Student: How does this 68-residue minibinder sit on its target, a putative PIN-family toxin from a toxin-antitoxin system?

Target: MPVVVIDTNLIIAGRWKRDSSSNRIIDRVIEGKLKAVYTTETKNENLYILEKVKAPKDYIDKILRFYRVSKKVYSKRKITACPDKADNRFLEVAVAGKADYIITSDRDLLDMREFEGVKILKPGAFERLYNIHFGR

Starting binder: QLSKEEKFKMLMGKFRYLMKKFGSAKAAFEEFQKFIPSLGLSFEDLDFDDVPDDDDDFGEFEDFFRRQ

This is the structural model for those sequences.
């Protein structure tokens, strides 16, 4: 079962676009078909933003279930491979969680293609890979 | 002028740009909420389910805001 890090921005986008690759990937994590890792910091940021954008209760409950079934990790490394600290935090989460993939729309991360064995993919690319190789 | 798809991508591209610029969700949101009315939108009325699933690619609009 693959282990993923999901970019914070994709969780926020799902507040306004429920029919998306990102939301289907989140559904697979909730269903126990995919494993996600996170830190307390990224979780708290997401929940703060979702409150501020007045996300509906059903979406908040979905994201709380997503975090409940996901694995909390603690980063011990400071990674500076990207200019932006926000992008480096996703690399740090991925290394700490021994993730197989980072799922993101961020071009700086996508241009790396991979980092220390962690593959970096767009949501749709991962969903297509998942359906071919993992979604049996 | 802007299609609904372009508005969604601009919205998410701007938010990503602000998160990187400020490194703080609170600071990014304070600026982001000022941007929403410029697209003729409000948080309560946003629904982009009918926008085609374009692999959630917001990067070209994030780059737009970075170059300003």
């Amino acid at each position: 079962m693959p282990v993923v890090v999901i970019d914070t921005n994709l969780i926020i986008a799902g507040r306004w676009k429920r029919d998306s690759s990102s939301n289907r990937i989140i559904d697979r994590v909730i269903e126990g078909k995919l494993k996600a890792v996170y830190t307390t910091e990224t979780k708290n940021e997401n929940l703060y933003i979702l409150e501020k954008v007045k996300a509906p209760k059903d979406y908040i409950d979905k994201i709380l279930r997503f975090y409940r079934v996901s694995k909390k990790v603690y980063s011990k490394r400071k990674i500076t491979a990207c200019p932006d600290k926000a992008d480096n935090r996703f690399l740090e989460v991925a290394v700490a969680g021994k993730a197989d993939y980072i799922i993101t729309s961020d071009r700086d991360l996508l241009d790396m293609r991979e980092f220390e064995g962690v593959k970096i993919l767009k949501p749709g690319a991962f969903e297509r890979l998942y359906n071919i190789h993992f979604g049996r | 002028q802007l299609s609904k798809e372009e508005k969604f991508k601009m919205l998410m591209g701007k938010f990503r740009y602000l998160m990187k610029k400020f490194g703080s969700a609170k600071a990014a949101f304070e600026e982001f909420q000022k941007f929403i009315p410029s697209l003729g939108l409000s948080f309560e009325d946003l629904d982009f389910d009918d926008v085609p699933d374009d692999d959630d690619d917001f990067g070209e609009f994030e780059d737009f805001f970075r170059r300003q």

Tutor: The structures and binding outcomes here are all predictions, with no experimental measurements behind them. The binder's first two helices lay hydrophobic side chains against target I12, A13, W16, I49 and V53, while its R16 and K20 meet a cluster of target aspartates. A long, acidic loop passes target W16 and S22, leading into helix 3.

Student: In the binder's loop, F48 packs against target W16, and D55 hydrogen-bonds to the backbone of target G124 and A125. Does F48E with D55T help or hurt?

Tutor: It hurts predicted binding. E48 shifts to target K17, R18 and D19, and T55 has no lasting contact. Either lost anchor could be responsible.

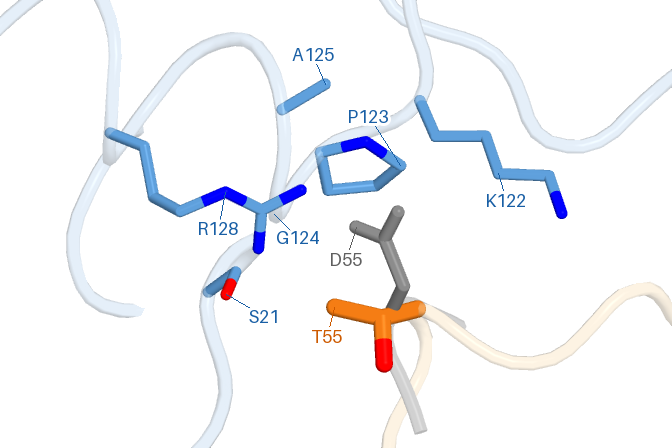
D55T near target K122, G124 and A125, with the old side chain gray, the new one orange and target residues blue. These views use one predicted model apiece and draw its polar contacts as dashes; only those that persist from model to model count as bonds in the text.

Student: P37 in helix 2 has no stable target contact, and loop residue D47 grazes target W16. Tell me whether P37R with D47N binds better or worse than the parent sequence.

Tutor: Better, by prediction, so both changes enter the parent sequence. Neither residue gains a contact, leaving the improvement unexplained.

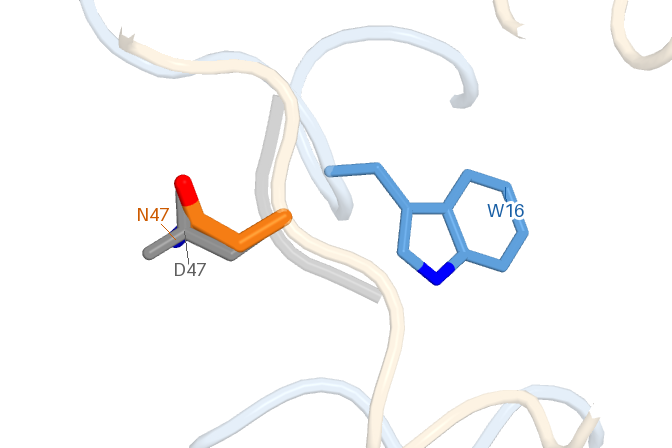
D47N beside target W16.

Student: F8 in helix 1 rests on target K17, and F29 in helix 2 on target K52 and V53. Hypothetically, would F8D with F29V make binding worse or better?

Tutor: Far worse, as modelled. D8 lets go, V29 keeps only target V53, and binder M12 loses target W16. Removing two rings probably thins the packing too much.

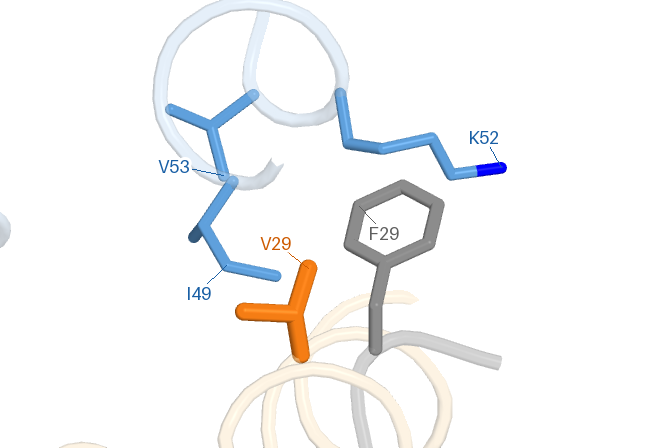
F29V near target I49, K52 and V53.

Student: In helix 1, F8 touches target K17 and M19 touches target E45. Does F8Y with M19I help or hurt?

Tutor: It is predicted to hurt. Y8 keeps target K17, but I19 leaves target E45 and only brushes N9 and A86. Branched isoleucine may fit poorly, though the tyrosine could contribute.

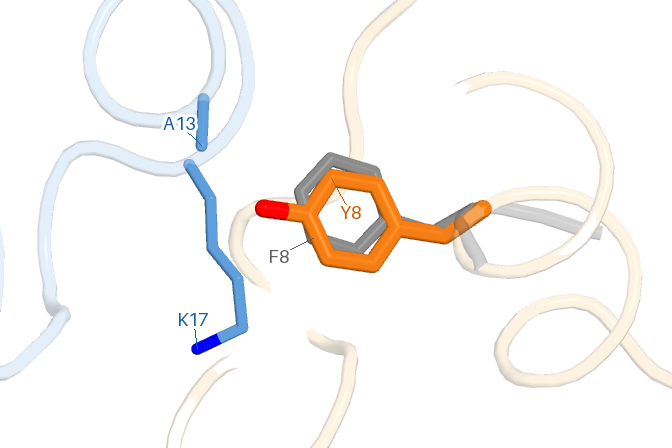
F8Y near target A13 and K17.

Student: Tell me whether F29Q alone, replacing the ring against target K52 and V53, leaves binding better or worse.

Tutor: Neither; predicted binding is about equal, and the parent sequence stays. Q29 keeps target K52, whose backbone gains a hydrogen bond from binder Q33, perhaps offsetting the lost packing.

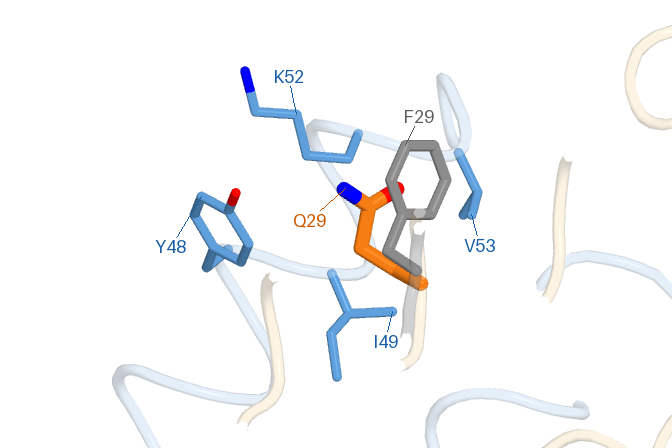
F29Q near target Y48, I49, K52 and V53.

Student: K26 in helix 2 leans on target Y48, and loop residue F43 on target W16 and V53. Would K26E with F43P make binding worse or better?

Tutor: Worse, in the prediction. E26 still touches target Y48. P43 keeps a backbone hydrogen bond to target W16 but loses another to R15, along with the ring's packing, making proline the likelier cause.

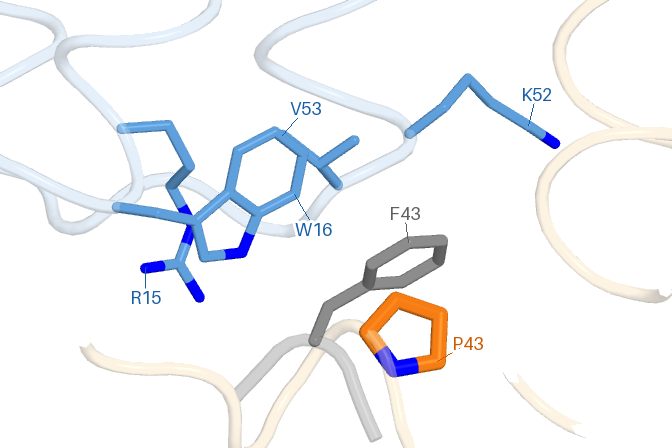
F43P near target R15, W16 and V53.

Student: R16 in helix 1 forms salt bridges with target D7, D87 and D106, while F8 meets target K17. Does F8E with R16Y help or hurt?

Tutor: It hurts predicted binding greatly. No reliable bound arrangement emerges, so new contacts cannot be read. Taking a positive charge from that acidic cluster is plausibly costly, but F8E may matter too.

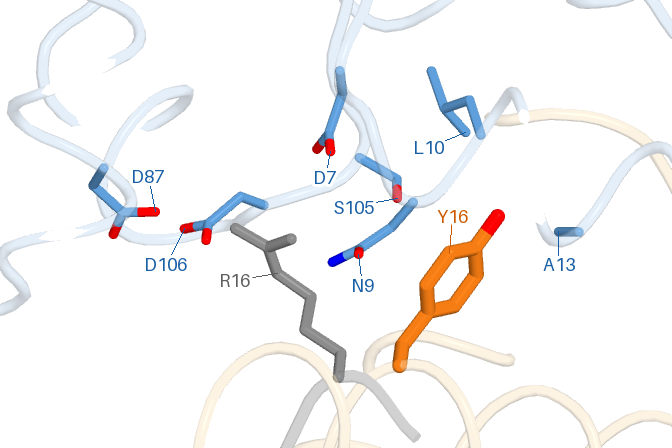
R16Y with target D7, D87 and D106.

Student: In helix 3, F58 sits on target A13 and R66 skims target D108. Tell me whether F58Y with R66V binds better or worse than the parent sequence.

Tutor: Far worse, as computed. Y58 adds target S105, V66 has no lasting contact, and binder F15 loses target I12. The added hydroxyl may disturb the fit, or the lost charge may matter.

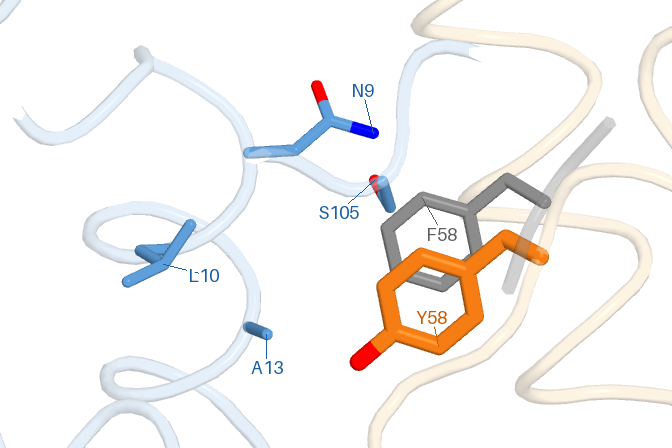
F58Y near target A13 and S105.

Student: F48 packs against target W16 and makes backbone hydrogen bonds to it and K17. Hypothetically, would F48S alone be worse or better?

Tutor: Predicted binding is far worse. S48 keeps only the backbone bond to target W16, and binder E44 loses its salt bridge to target K54. The ring probably helps seat this whole stretch of loop.

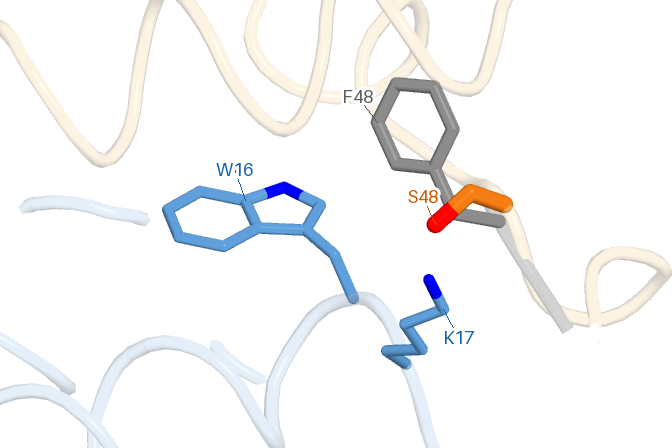
F48S beside target W16 and K17.

Student: Does F58L alone, replacing the ring on target A13, help or hurt?

Tutor: It hurts in the model. L58 loses target A13 and hardly reaches S105. Leucine is hydrophobic but seemingly too small here.

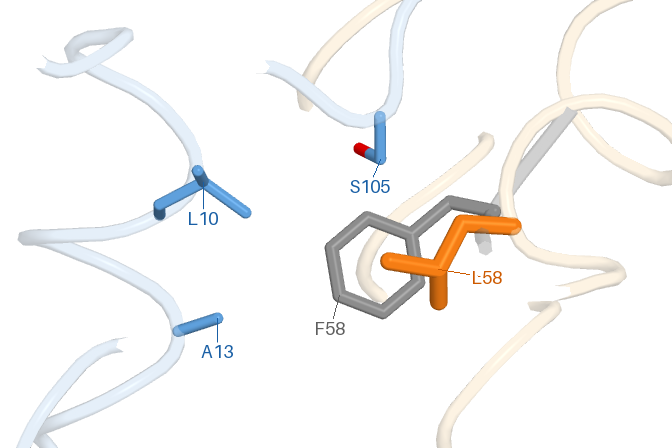
F58L near target L10, A13 and S105.

Student: Loop residue D56 touches target L10 and hydrogen-bonds to target S22 and S105. Tell me whether D56E leaves binding better or worse.

Tutor: Better, by prediction, and it joins the parent sequence. E56 keeps those contacts, adds packing against target S20, S22 and P123, and bonds to the S22 backbone. One more methylene apparently lets the carboxylate settle more snugly.

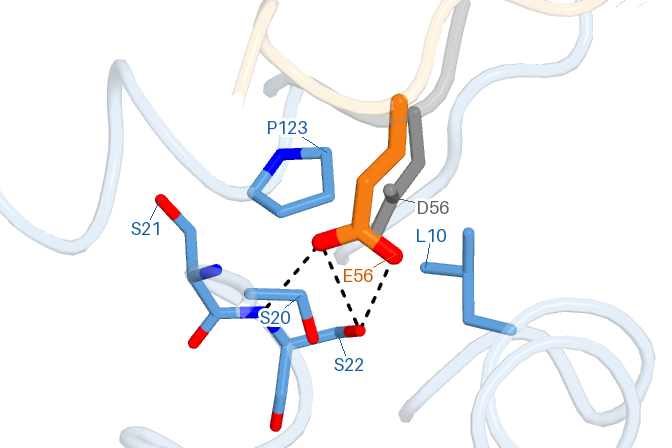
D56E among target L10, S20, S22 and P123.

Student: G59 in helix 3 just grazes target R107. Would G59S make binding worse or better?

Tutor: Worse, as modelled. S59 finds no stable partner, and the binder's loop loses backbone bonds to target W16 and K17. Glycine may permit a local shape that serine disfavors.

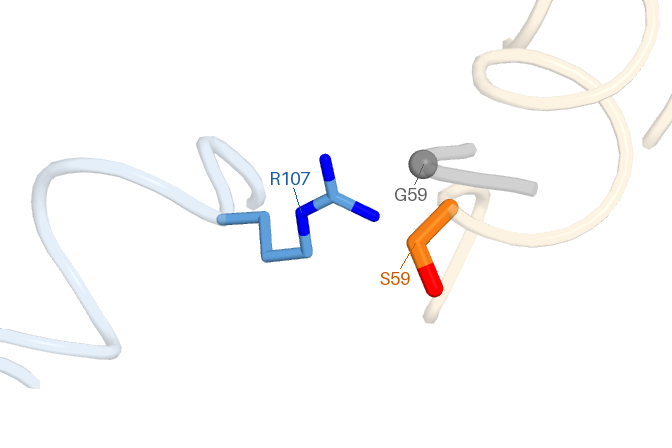
G59S near target R107.

Student: Loop residue L46 lies against target W16, and E56 nestles by target S22. Does L46W with E56H help or hurt?

Tutor: It is expected to hurt. W46 still meets target W16, but H56 retains only its backbone bond to target S105. Losing the carboxylate's hydrogen bonds is the likelier cause.

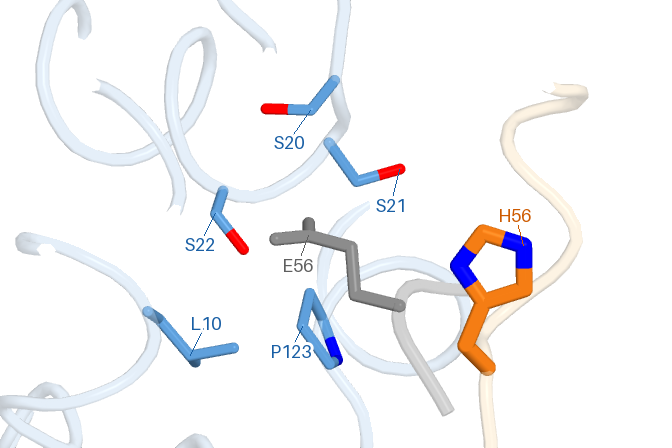
E56H near target L10, S20, S22 and P123.

Student: With F8 on target K17 and E56 bonded to target S22, tell me whether F8I with E56Y binds better or worse than the parent sequence.

Tutor: Far worse, in the prediction. I8 keeps target K17, but Y56 merely brushes target S105 and K122. A bulky ring probably cannot occupy the glutamate's polar niche, though the changes are not separated.

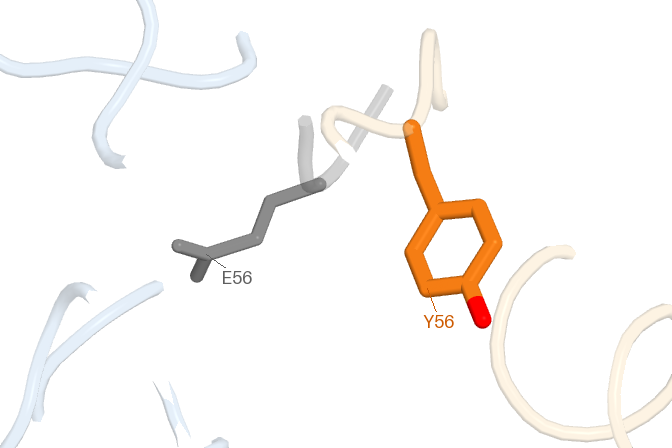
E56Y, with the old binder laid onto the new pose and no target residue close enough to draw.

Student: Hypothetically, would F58W, enlarging the ring on target A13, be worse or better?

Tutor: Neither, as computed, so F58 stays. W58 adds target N9 and L10, while binder E56 loses packing against target S20, S22 and P123. The gains and losses may cancel.

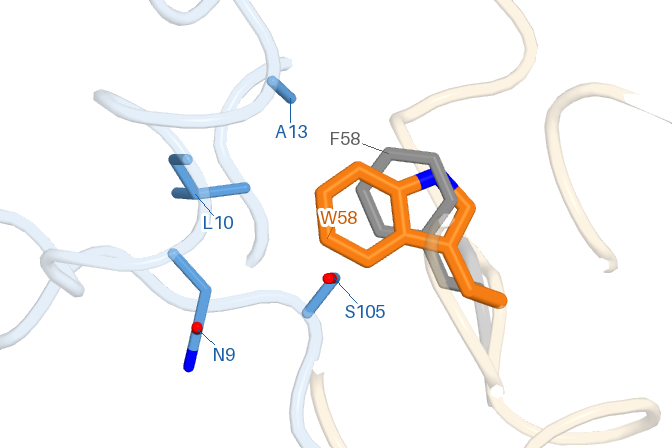
F58W near target N9, L10 and A13.

Student: F32 in helix 2 skims target W16, and loop residue D57 forms salt bridges with target R107 and K122. Does F32V with D57Y help or hurt?

Tutor: It hurts predicted binding greatly. V32 loses touch, and Y57 trades both bridges for packing against target K17. Lost charge pairing may unsettle the loop, although F32V could share the blame.

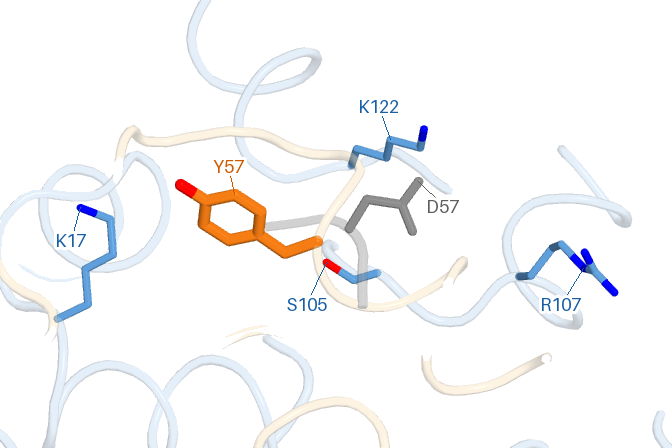
D57Y with target K17, R107 and K122.

Student: F43 covers target W16 and V53, and E56 spans target L10, S20, S22 and P123. Tell me whether F43I with E56D leaves binding better or worse.

Tutor: Worse, by prediction. I43 keeps its packing but loses a backbone bond to target R15. D56 holds target S22 and P123 but loses L10, S20 and S105, again suggesting that length matters.

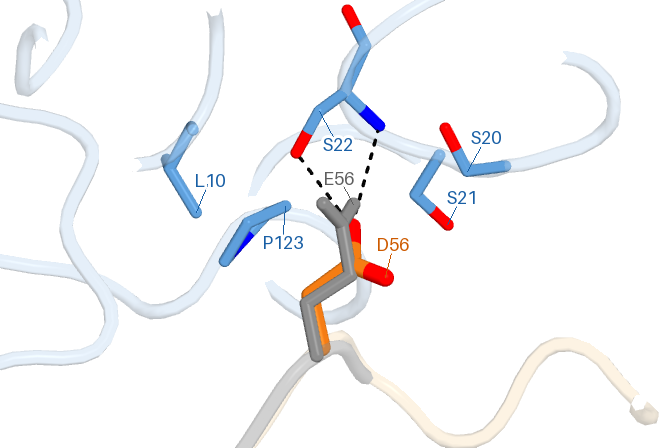
E56D near target L10, S20, S22 and P123.

Student: A25 in helix 2 touches target E45 and I49. Would A25V make binding worse or better?

Tutor: Neither, in the model, so A25 remains. V25 adds target Y48; there seems to be room for valine but little to gain.

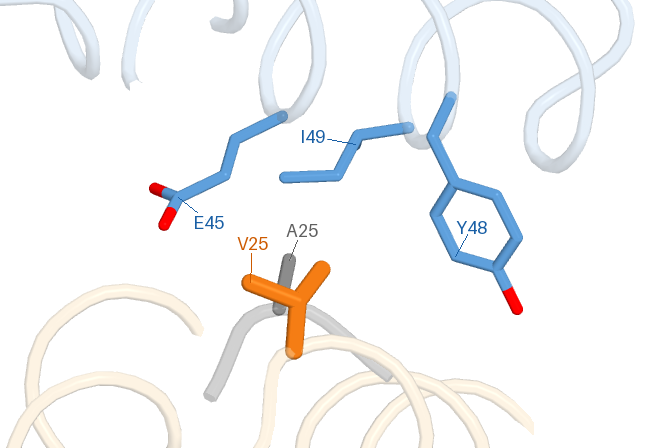
A25V near target E45, Y48 and I49.

Student: In helix 1, F15 packs against target N9, I12 and I49, while M19 now only grazes target N9 and E45. Does F15W with M19R help or hurt?

Tutor: It helps predicted binding, and both are kept. W15 gives up target I12 but hydrogen-bonds to N9. R19 forms a salt bridge with target E45, despite the like charge of target R89 nearby. Either new polar contact, or both, could explain the gain.

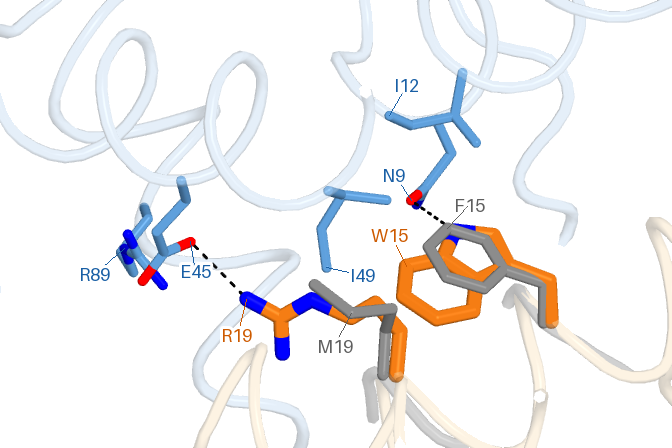
F15W and M19R near target N9, I12, E45, I49 and R89.

Student: Which design is best overall?

Tutor: The one carrying F15W, M19R, P37R, D47N and D56E. It is predicted to bind far better than the start, with a confidently modelled interface.

Final binder: QLSKEEKFKMLMGKWRYLRKKFGSAKAAFEEFQKFIRSLGLSFEDLNFDDVPDDDEDFGEFEDFFRRQ

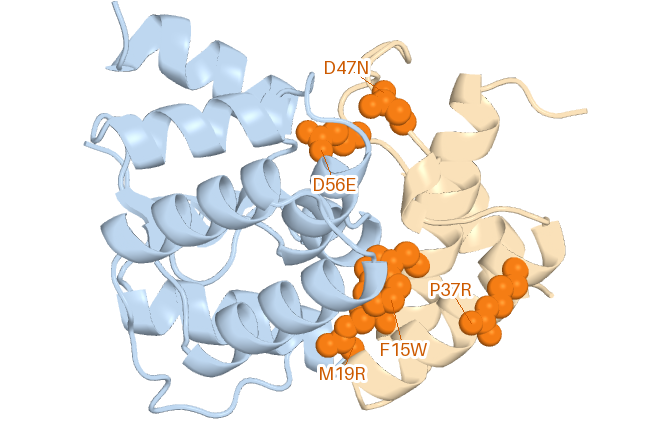
The final complex, with the target pale blue, the binder pale orange and side chains that differ from the start as orange spheres.

Student: What does this target want from a binder?

Tutor: The predictions favor positive charges on helix 1, with R16 and K20 facing the target's aspartates and R19 facing target E45. Alongside R19, they favor tryptophan at 15, which both packs and donates a hydrogen bond.

Around target W16 they favor hydrophobic cover from binder M12, F43, L46 and, most clearly, F48. Farther along the loop they favor acids: glutamate at 56, long enough to fill the niche by target S22, and D57 opposite target K122. Binder position 58 suits phenylalanine or tryptophan against target A13, while 25 tolerates valine and 29 glutamine.

They disfavor shrinking the binder's rings at 48 and 58, or putting serine at 59. Less certainly, since these changes come in pairs, they also disfavor acids at 8, proline at 43, rings at 56, and removing the charge at 16 or 57.